The target was a DUF5076 domain-containing protein from Nitrobacteraceae, possibly a single domain of it. Its site spanned strands near both ends of the chain, along with neighbouring loops and helices.

Target sequence: MSIFKGTRSIDGVRVTVDGQPLDHVLHIRTYGSGFFEWSYEGDEPMQLSLAILNEYYGDQQKALSMTERFMKEIVANFDNDWVMTSEDIRTALLQMHPISTDASVR

Starting nanobody (VHH), numbered sequentially along the chain: QVQLVESGGGLVQAGGSLRLSCAASGFTFSKGLMAWYRQAPGKQRELVAAILPDGITGYADFVKGRFTISRGNAKNTVYLQMNSLSVEDTAVYYCATYLRMERWTYLEYWGQGTQVTVSS

Structure prediction before any mutation:
């Protein structure tokens, strides 16, 4: 289990996993500037989404396949300061692909 | 209002054991994610172990089965049993809690830390 955390301050943004700086994973793919941002849809939120999902899955192809959807549904909706556990990520990903009984989830 | 108070730190020889405690107050303890972090001089703070409200636990890779996190909800206390300690475990150990507000917004609270020193 991991704890992902993002903070915004006058010195800029900081994103960590378990207290350590999150790798931007530019070698997998670079979106725009490759910097991390959130709370809107764009390339920098795409980069953050890829970095989170790569750490969560440990699989570049799975991370890439979900990056845009995770950006639009999760990262674009972050507040200035946010926390996600790997359990939170698991739950969010399950809700993106509801099974045929998803009418009970509304 | 929220208070986290660590205890149980100290000096121990390599190969020894310590049990850290973190007494919590000012929130519904059973709903809090509880975690232990550590920070050695000149290093960034790193997660050691965490326990979710439902009892799911997680450990950093460097723990390698040596440490065990547990929670006593009746005593509002989280514990870290540390066995087979080495010099590399020397750090200030911090108790933390994350309280869910909404979606991905959490309130974060920290204790003052307790020093663990492992001598060779």
């Amino acid at each position: 289990m991991s704890i992902f955390k993002g903070t915004r301050s006058i010195d800029g943004v900081r994103v960590t996993v378990d207290g350590q700086p999150l790798d931007h994973v530019l070698h997998i793919r670079t979106y725009g500037s490759g910097f991390f941002e959130w709370s809107y849809e764009g390339d920098e939120p795409m980069q953050l989404s890829l970095a989170i999902l790569n750490e969560y899955y440990g699989d570049q192809q799975k991370a890439l396949s979900m990056t845009e959807r995770f950006m639009k549904e999760i990262v674009a909706n972050f507040d200035n300061d946010w926390v996600m556990t790997s359990e939170d990520i698991r739950t969010a990903l399950l809700q993106m692909h509801p099974i045929s009984t998803d009418a009970s989830v509304r | 209002q929220v208070q986290l108070v660590e205890s149980g730190g100290g000096l121990v020889q390599a190969g020894g054991s310590l049990r850290l405690s973190c007494a919590a107050s000012g929130f519904t303890f059973s709903k809090g994610l509880m975690a232990w972090y550590r920070q050695a001089p000149g290093k960034q703070r790193e997660l050691v172990a965490a326990i979710l409200p439902d009892g799911i636990t997680g450990y950093a890779d460097f723990v390698k089965g040596r440490f065990t996190i547990s929670r006593g909800n009746a005593k509002n206390t989280v514990y870290l049993q540390m066995n087979s300690l080495s010099v590399e475990d020397t750090a200030v150990y911090y108790c933390a809690t994350y309280l869910r507000m909404e979606r991905w917004t959490y309130l974060e609270y920290w204790g003052q830390g307790t020093q663990v020193t492992v001598s060779s």

All structures and binding effects described here were predicted by a model, and experiments might show otherwise. Each round made swaps in the nanobody, starting from the running best.

Round 1 combined K31E in CDR1 with W104Y and Y106F in CDR3. Lys31 had no lasting target contact. Trp104 lay against target Ile74, Phe78, Met84 and Asp88 and shared a backbone hydrogen bond with Val83, while Tyr106 touched target Val83 and hydrogen-bonded to Asp88. The variant ranked higher and became the running best. Tyr104 kept the tryptophan's contacts, Phe106 retained only target Val83, and Glu31 stayed free. A smaller ring at 104 may have suited this largely hydrophobic patch, though no swap was isolated.

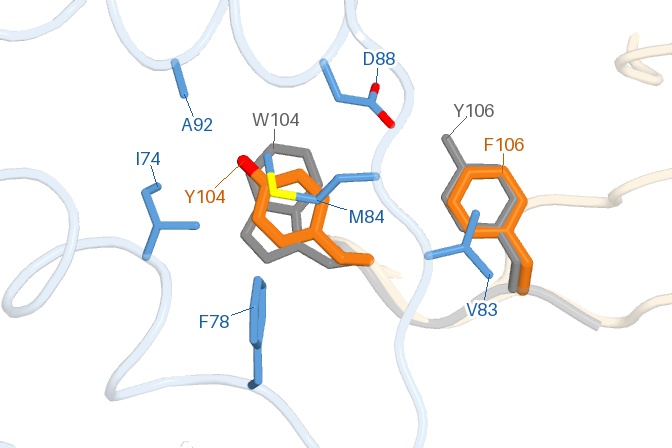
W104Y and Y106F (old side chains gray, new orange) beside target Ile74, Phe78, Val83, Met84 and Asp88 (blue). Dashes in these pictures mark polar contacts in a single prediction; a bond that most other predictions lack is treated as absent in the text.

Round 2 made I51M and Y59H in CDR2, where Ile51 grazed target Met1 and Tyr59 had no consistent partner. This design was expected to be a stronger binder, and both swaps were kept. Met51 still only grazed the target, His59 found no partner, and binder Ile56 eased away from target Glu87. These contacts did not explain the gain.

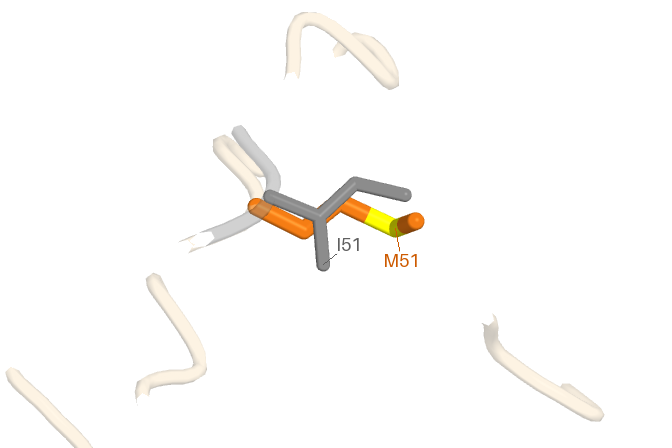
I51M, with no target residue near enough to draw.

Round 3 paired I56L with F106Y. Ile56 had brushed target Met1 and Glu87, and Phe106 had rested on target Val83. The pair ranked lower and was dropped. Leu56 settled against target Glu87, and Tyr106 reached target Lys5, Asp81, Trp82 and Val83. Partly burying a hydroxyl may have cost more than the broader contact returned.

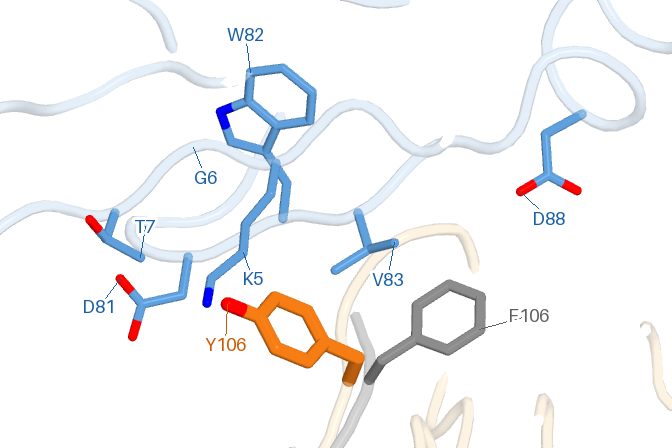
F106Y near target Lys5, Asp81, Trp82 and Val83.

Round 4 enlarged two CDR3 rings with Y98W and Y104W. Tyr98 had touched target Val83, and Tyr104 had occupied the patch around target Phe78. The result ranked far lower, and the model could not place it reliably on the target. Since the starting design had accommodated Trp104, crowding from Trp98, alone or in combination, was a plausible cause.

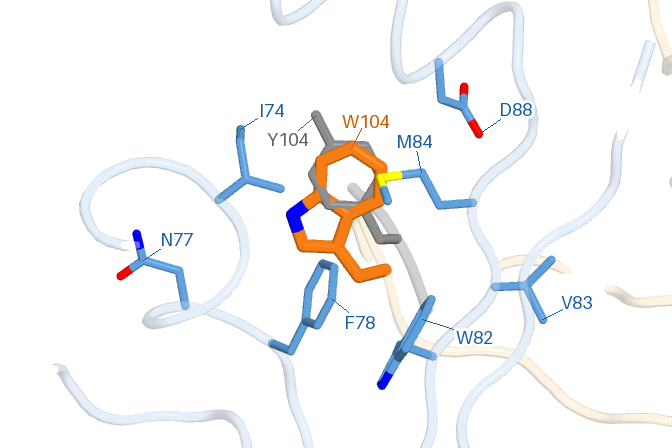
Y104W with target Ile74, Phe78, Val83 and Met84.

Round 5 tried R100K and Y104M, replacing an arginine salt-bridged to target Asp88 and the ring on the hydrophobic patch. A much weaker binder was expected. Lys100 kept the bridge and added target Val83. Met104 held its backbone bond but lost target Ile74 and Met84, and the hydrogen bonds from binder Gln44 and Thr105 to target Arg14 and Asp79, respectively, disappeared. A flexible chain probably covered the patch less well than a ring, although the lysine could also have contributed.

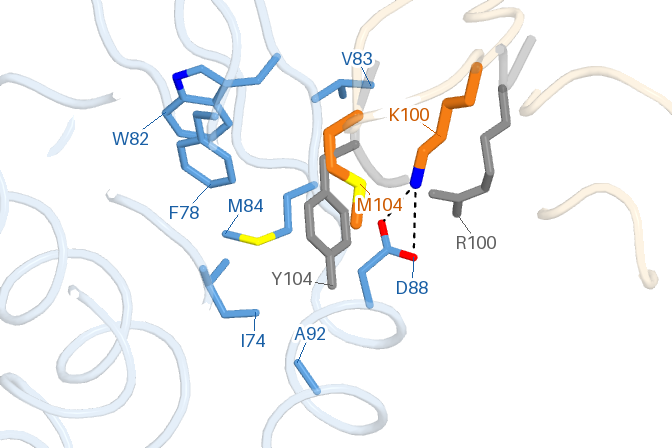
Y104M and R100K near target Ile74, Phe78, Met84 and Asp88.

Round 6 introduced T105V and F106M. Thr105 had hydrogen-bonded to target Asp79, and Phe106 had leaned on target Val83. The design ranked higher and replaced the round 2 design as the running best. Val105, similar in shape to threonine but without its hydroxyl, now rested against target Asp79, while Met106 stayed on target Val83. The hydrogen bond may have been worth little in competition with water, or methionine may have fitted the strand more closely.

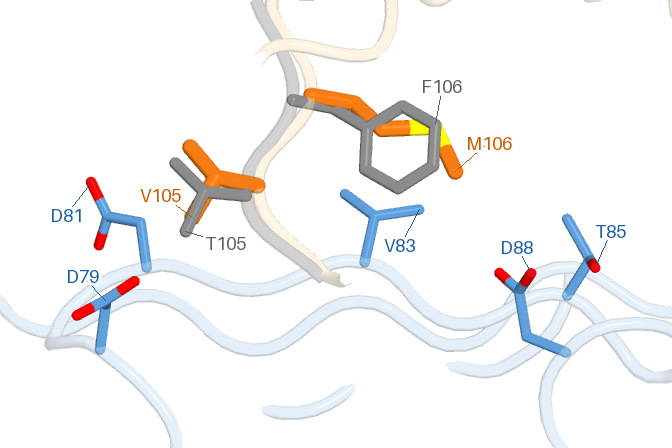
F106M and T105V beside target Asp79, Asp81 and Val83.

In round 7, Y104I and V105L changed the residues lying on the target's hydrophobic patch and on its Asp79. The variant ranked much lower, with no dependable binding arrangement. Isoleucine is shorter than tyrosine and lacks its flat face, so it may have left the patch uncovered, but the effect of Leu105 could not be separated.

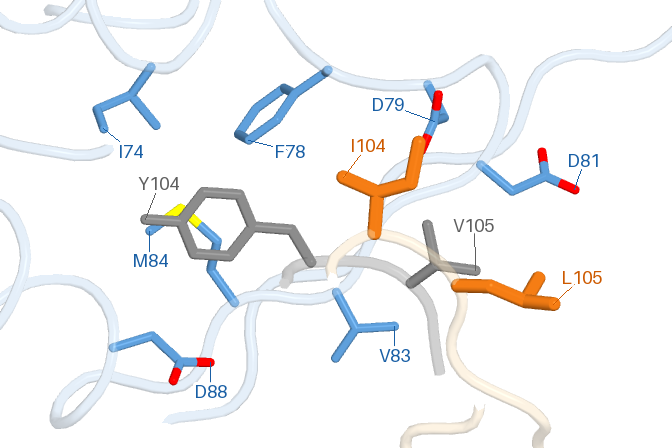
Y104I and V105L laid onto the earlier design's pose, near target Ile74, Phe78, Asp79 and Met84.

Round 8 made L52I and E108I. Leu52 had sat against target Met1 and Glu87, and Glu108 had formed a salt bridge with target Lys5. This was expected to be a far weaker binder, and its position on the target was uncertain. Losing the charge pair was a likely cost, perhaps compounded by branching closer to the backbone at 52.

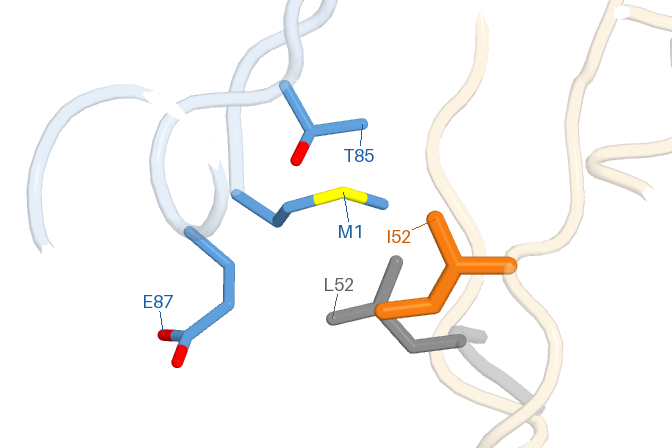
L52I with target Met1, Thr85 and Glu87.

Round 9 shortened two side chains through L52V and Y98V. Leu52 had contacted target Met1 and Glu87, while Tyr98 by then lay on target Ile3. The design ranked far below the running best and gave no trustworthy complex. Valine may have been too short to reach the target from either position.

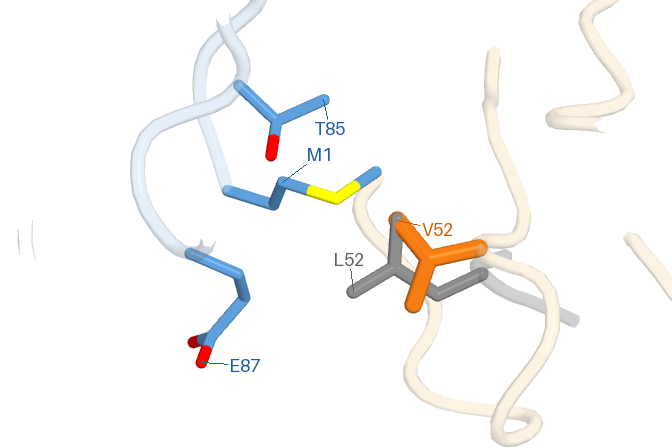
L52V beside target Met1, Thr85 and Glu87.

Round 10 restored two starting residues with Y104W and M106Y, at the positions covering the target's hydrophobic patch and Val83. The prediction was for a much weaker binder. Trp104 nevertheless touched the same residues as tyrosine had, and Tyr106 kept target Val83 and regained the hydrogen bond to Asp88. The contacts offered no explanation, though the bulkier pair may have fitted less comfortably.

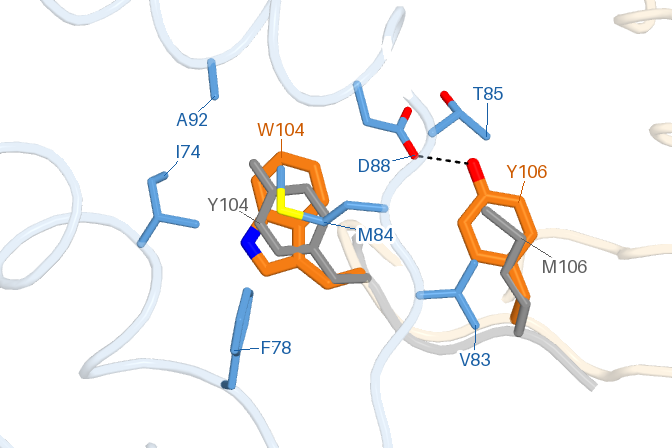
Y104W and M106Y near target Phe78, Val83, Met84 and Asp88.

Round 11 brought together R100I, Y104W and M106E. Arg100 had paired with target Asp88, Tyr104 had covered the patch, and Met106 had touched target Val83. The combination ranked far lower, and no clear binding mode emerged. Removing a positive charge and adding a negative one near the target's Asp81 and Asp88 probably worked against this acidic surface.

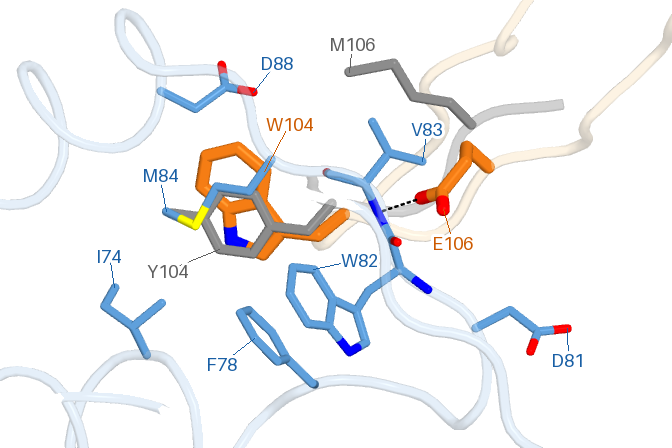
Y104W and M106E with target Phe78, Asp81, Val83 and Asp88.

The swaps in round 12 were R103S and E108D. Arg103 had made no persistent contact, and Glu108 had bridged to target Lys5. A far weaker binder was predicted. Ser103 also stayed off the target and Asp108 preserved the bridge, leaving the drop unexplained by contacts. The shorter acid might have strained the pairing, or Arg103 might have helped through overall charge or loop shape.

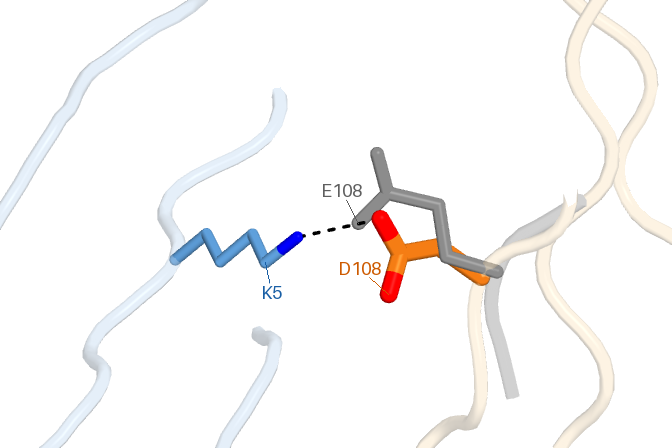
E108D beside target Lys5.

Round 13 applied Y104W and M106S to the residues on the target's hydrophobic patch and Val83. It ranked much lower than the running best. Trp104 maintained the patch contacts and backbone bond, and Ser106 still met target Val83. A small polar serine presumably shielded that valine poorly, and tryptophan may have carried its own cost.

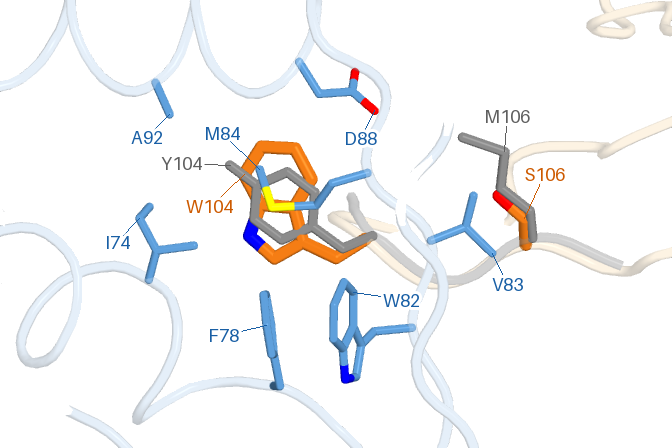
Y104W and M106S near target Ile74, Phe78, Val83 and Met84.

Round 14 tested A50V with M106L. Ala50 had lightly touched target Met1 and Ile3, and Met106 had lain on target Val83. The variant was expected to be a much weaker binder. Val50 pressed more fully on target Met1, and Leu106 remained on target Val83. Branched side chains may have fitted these spaces awkwardly, but the contacts showed no obvious fault.

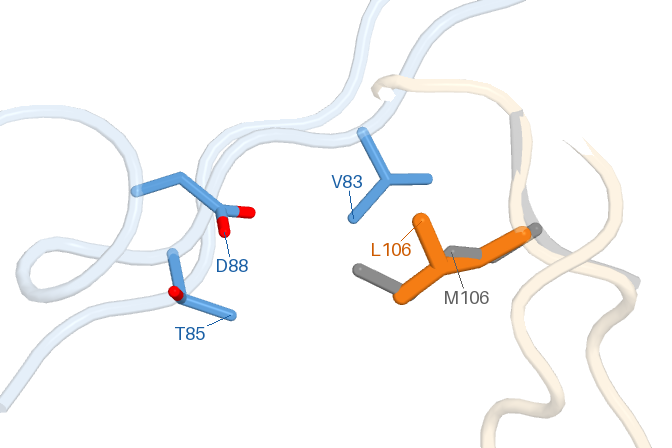
M106L with target Val83, Thr85 and Asp88.

Round 15 combined R103K, at a position without a stable target partner, and M106T, at the contact with target Val83. The design ranked far lower and could not be positioned with confidence. Because lysine preserved the charge, the short, polar threonine was a reasonable suspect, although a specific need for arginine at 103 remained possible.

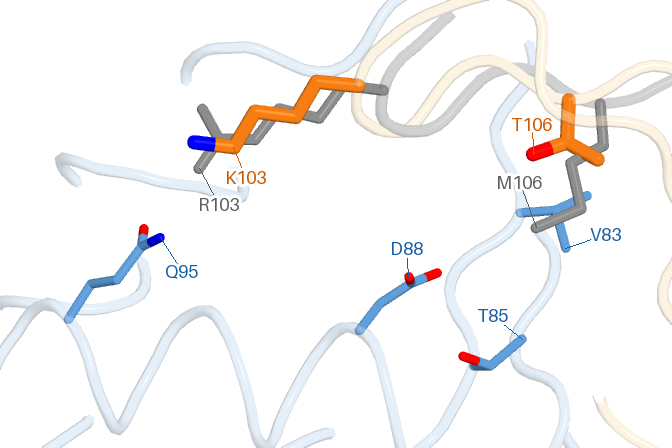
M106T and R103K near target Val83, Thr85, Asp88 and Gln95.

Round 16 made L33V and Y104R. Leu33 in CDR1 had rested on target Ile3, and Tyr104 on target Ile74, Phe78, Met84 and Asp88. This pair ranked much lower, with its placement unresolved. Arginine would have brought a charge onto mostly nonpolar surface, which nearby target Asp88 may not have offset, and valine may have fallen short of target Ile3.

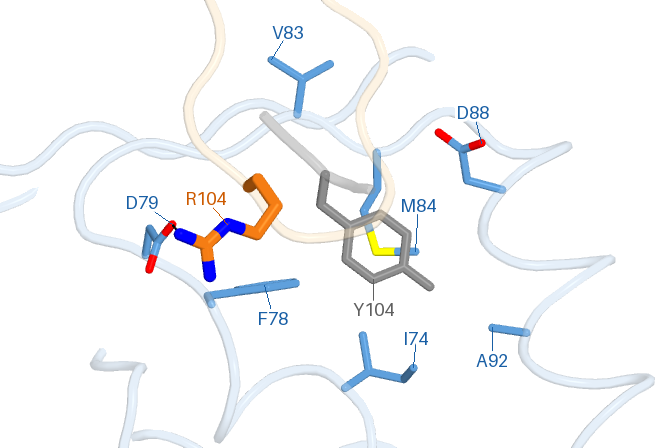
Y104R beside target Ile74, Phe78, Met84 and Asp88.

The best design overall came from round 6. It carried K31E, I51M, Y59H, W104Y, T105V and Y106M relative to the start, ranked far higher than that design, and had a confidently predicted interface.

Final sequence: QVQLVESGGGLVQAGGSLRLSCAASGFTFSEGLMAWYRQAPGKQRELVAAMLPDGITGHADFVKGRFTISRGNAKNTVYLQMNSLSVEDTAVYYCATYLRMERYVMLEYWGQGTQVTVSS

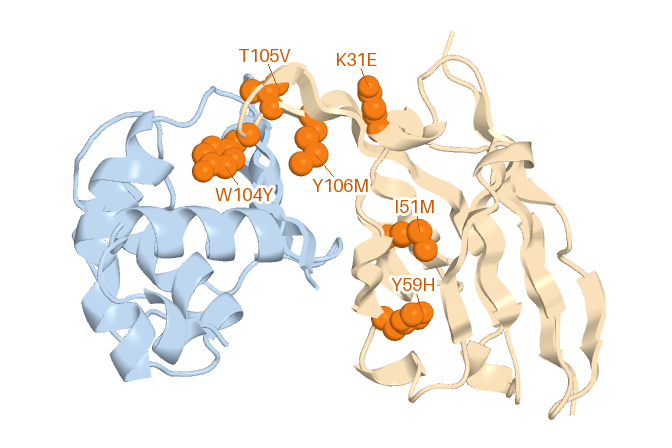
The whole final complex, with the target pale blue, the binder pale orange and side chains that differ from the start as orange spheres.

The predictions favored a binder whose CDR3 paired backbone to backbone with target Val83 and laid Tyr104 across target Ile74, Phe78 and Met84. Next to it they favored nonpolar Val105 against target Asp79 and flexible Met106 on target Val83. Binder Arg100 and Glu108 supplied opposite charges to target Asp88 and Lys5. Binder Leu33, Leu52 and Tyr98 covered the target's N-terminal residues, while framework Gln44, Arg45 and Leu47, which were never varied, held the target loop from Asp18 to Pro21.

The predictions disfavored designs with tryptophan or a nonaromatic residue at 104, polar or branched residues at 106, isoleucine or valine at 52, or replacements for Tyr98, Arg100, Arg103 or Glu108, even conservative ones. Because swaps always came in groups, these preferences were inferred from combinations. Side chains of suitable size and charge appeared to matter more to predicted binding than extra contacts or hydrogen bonds.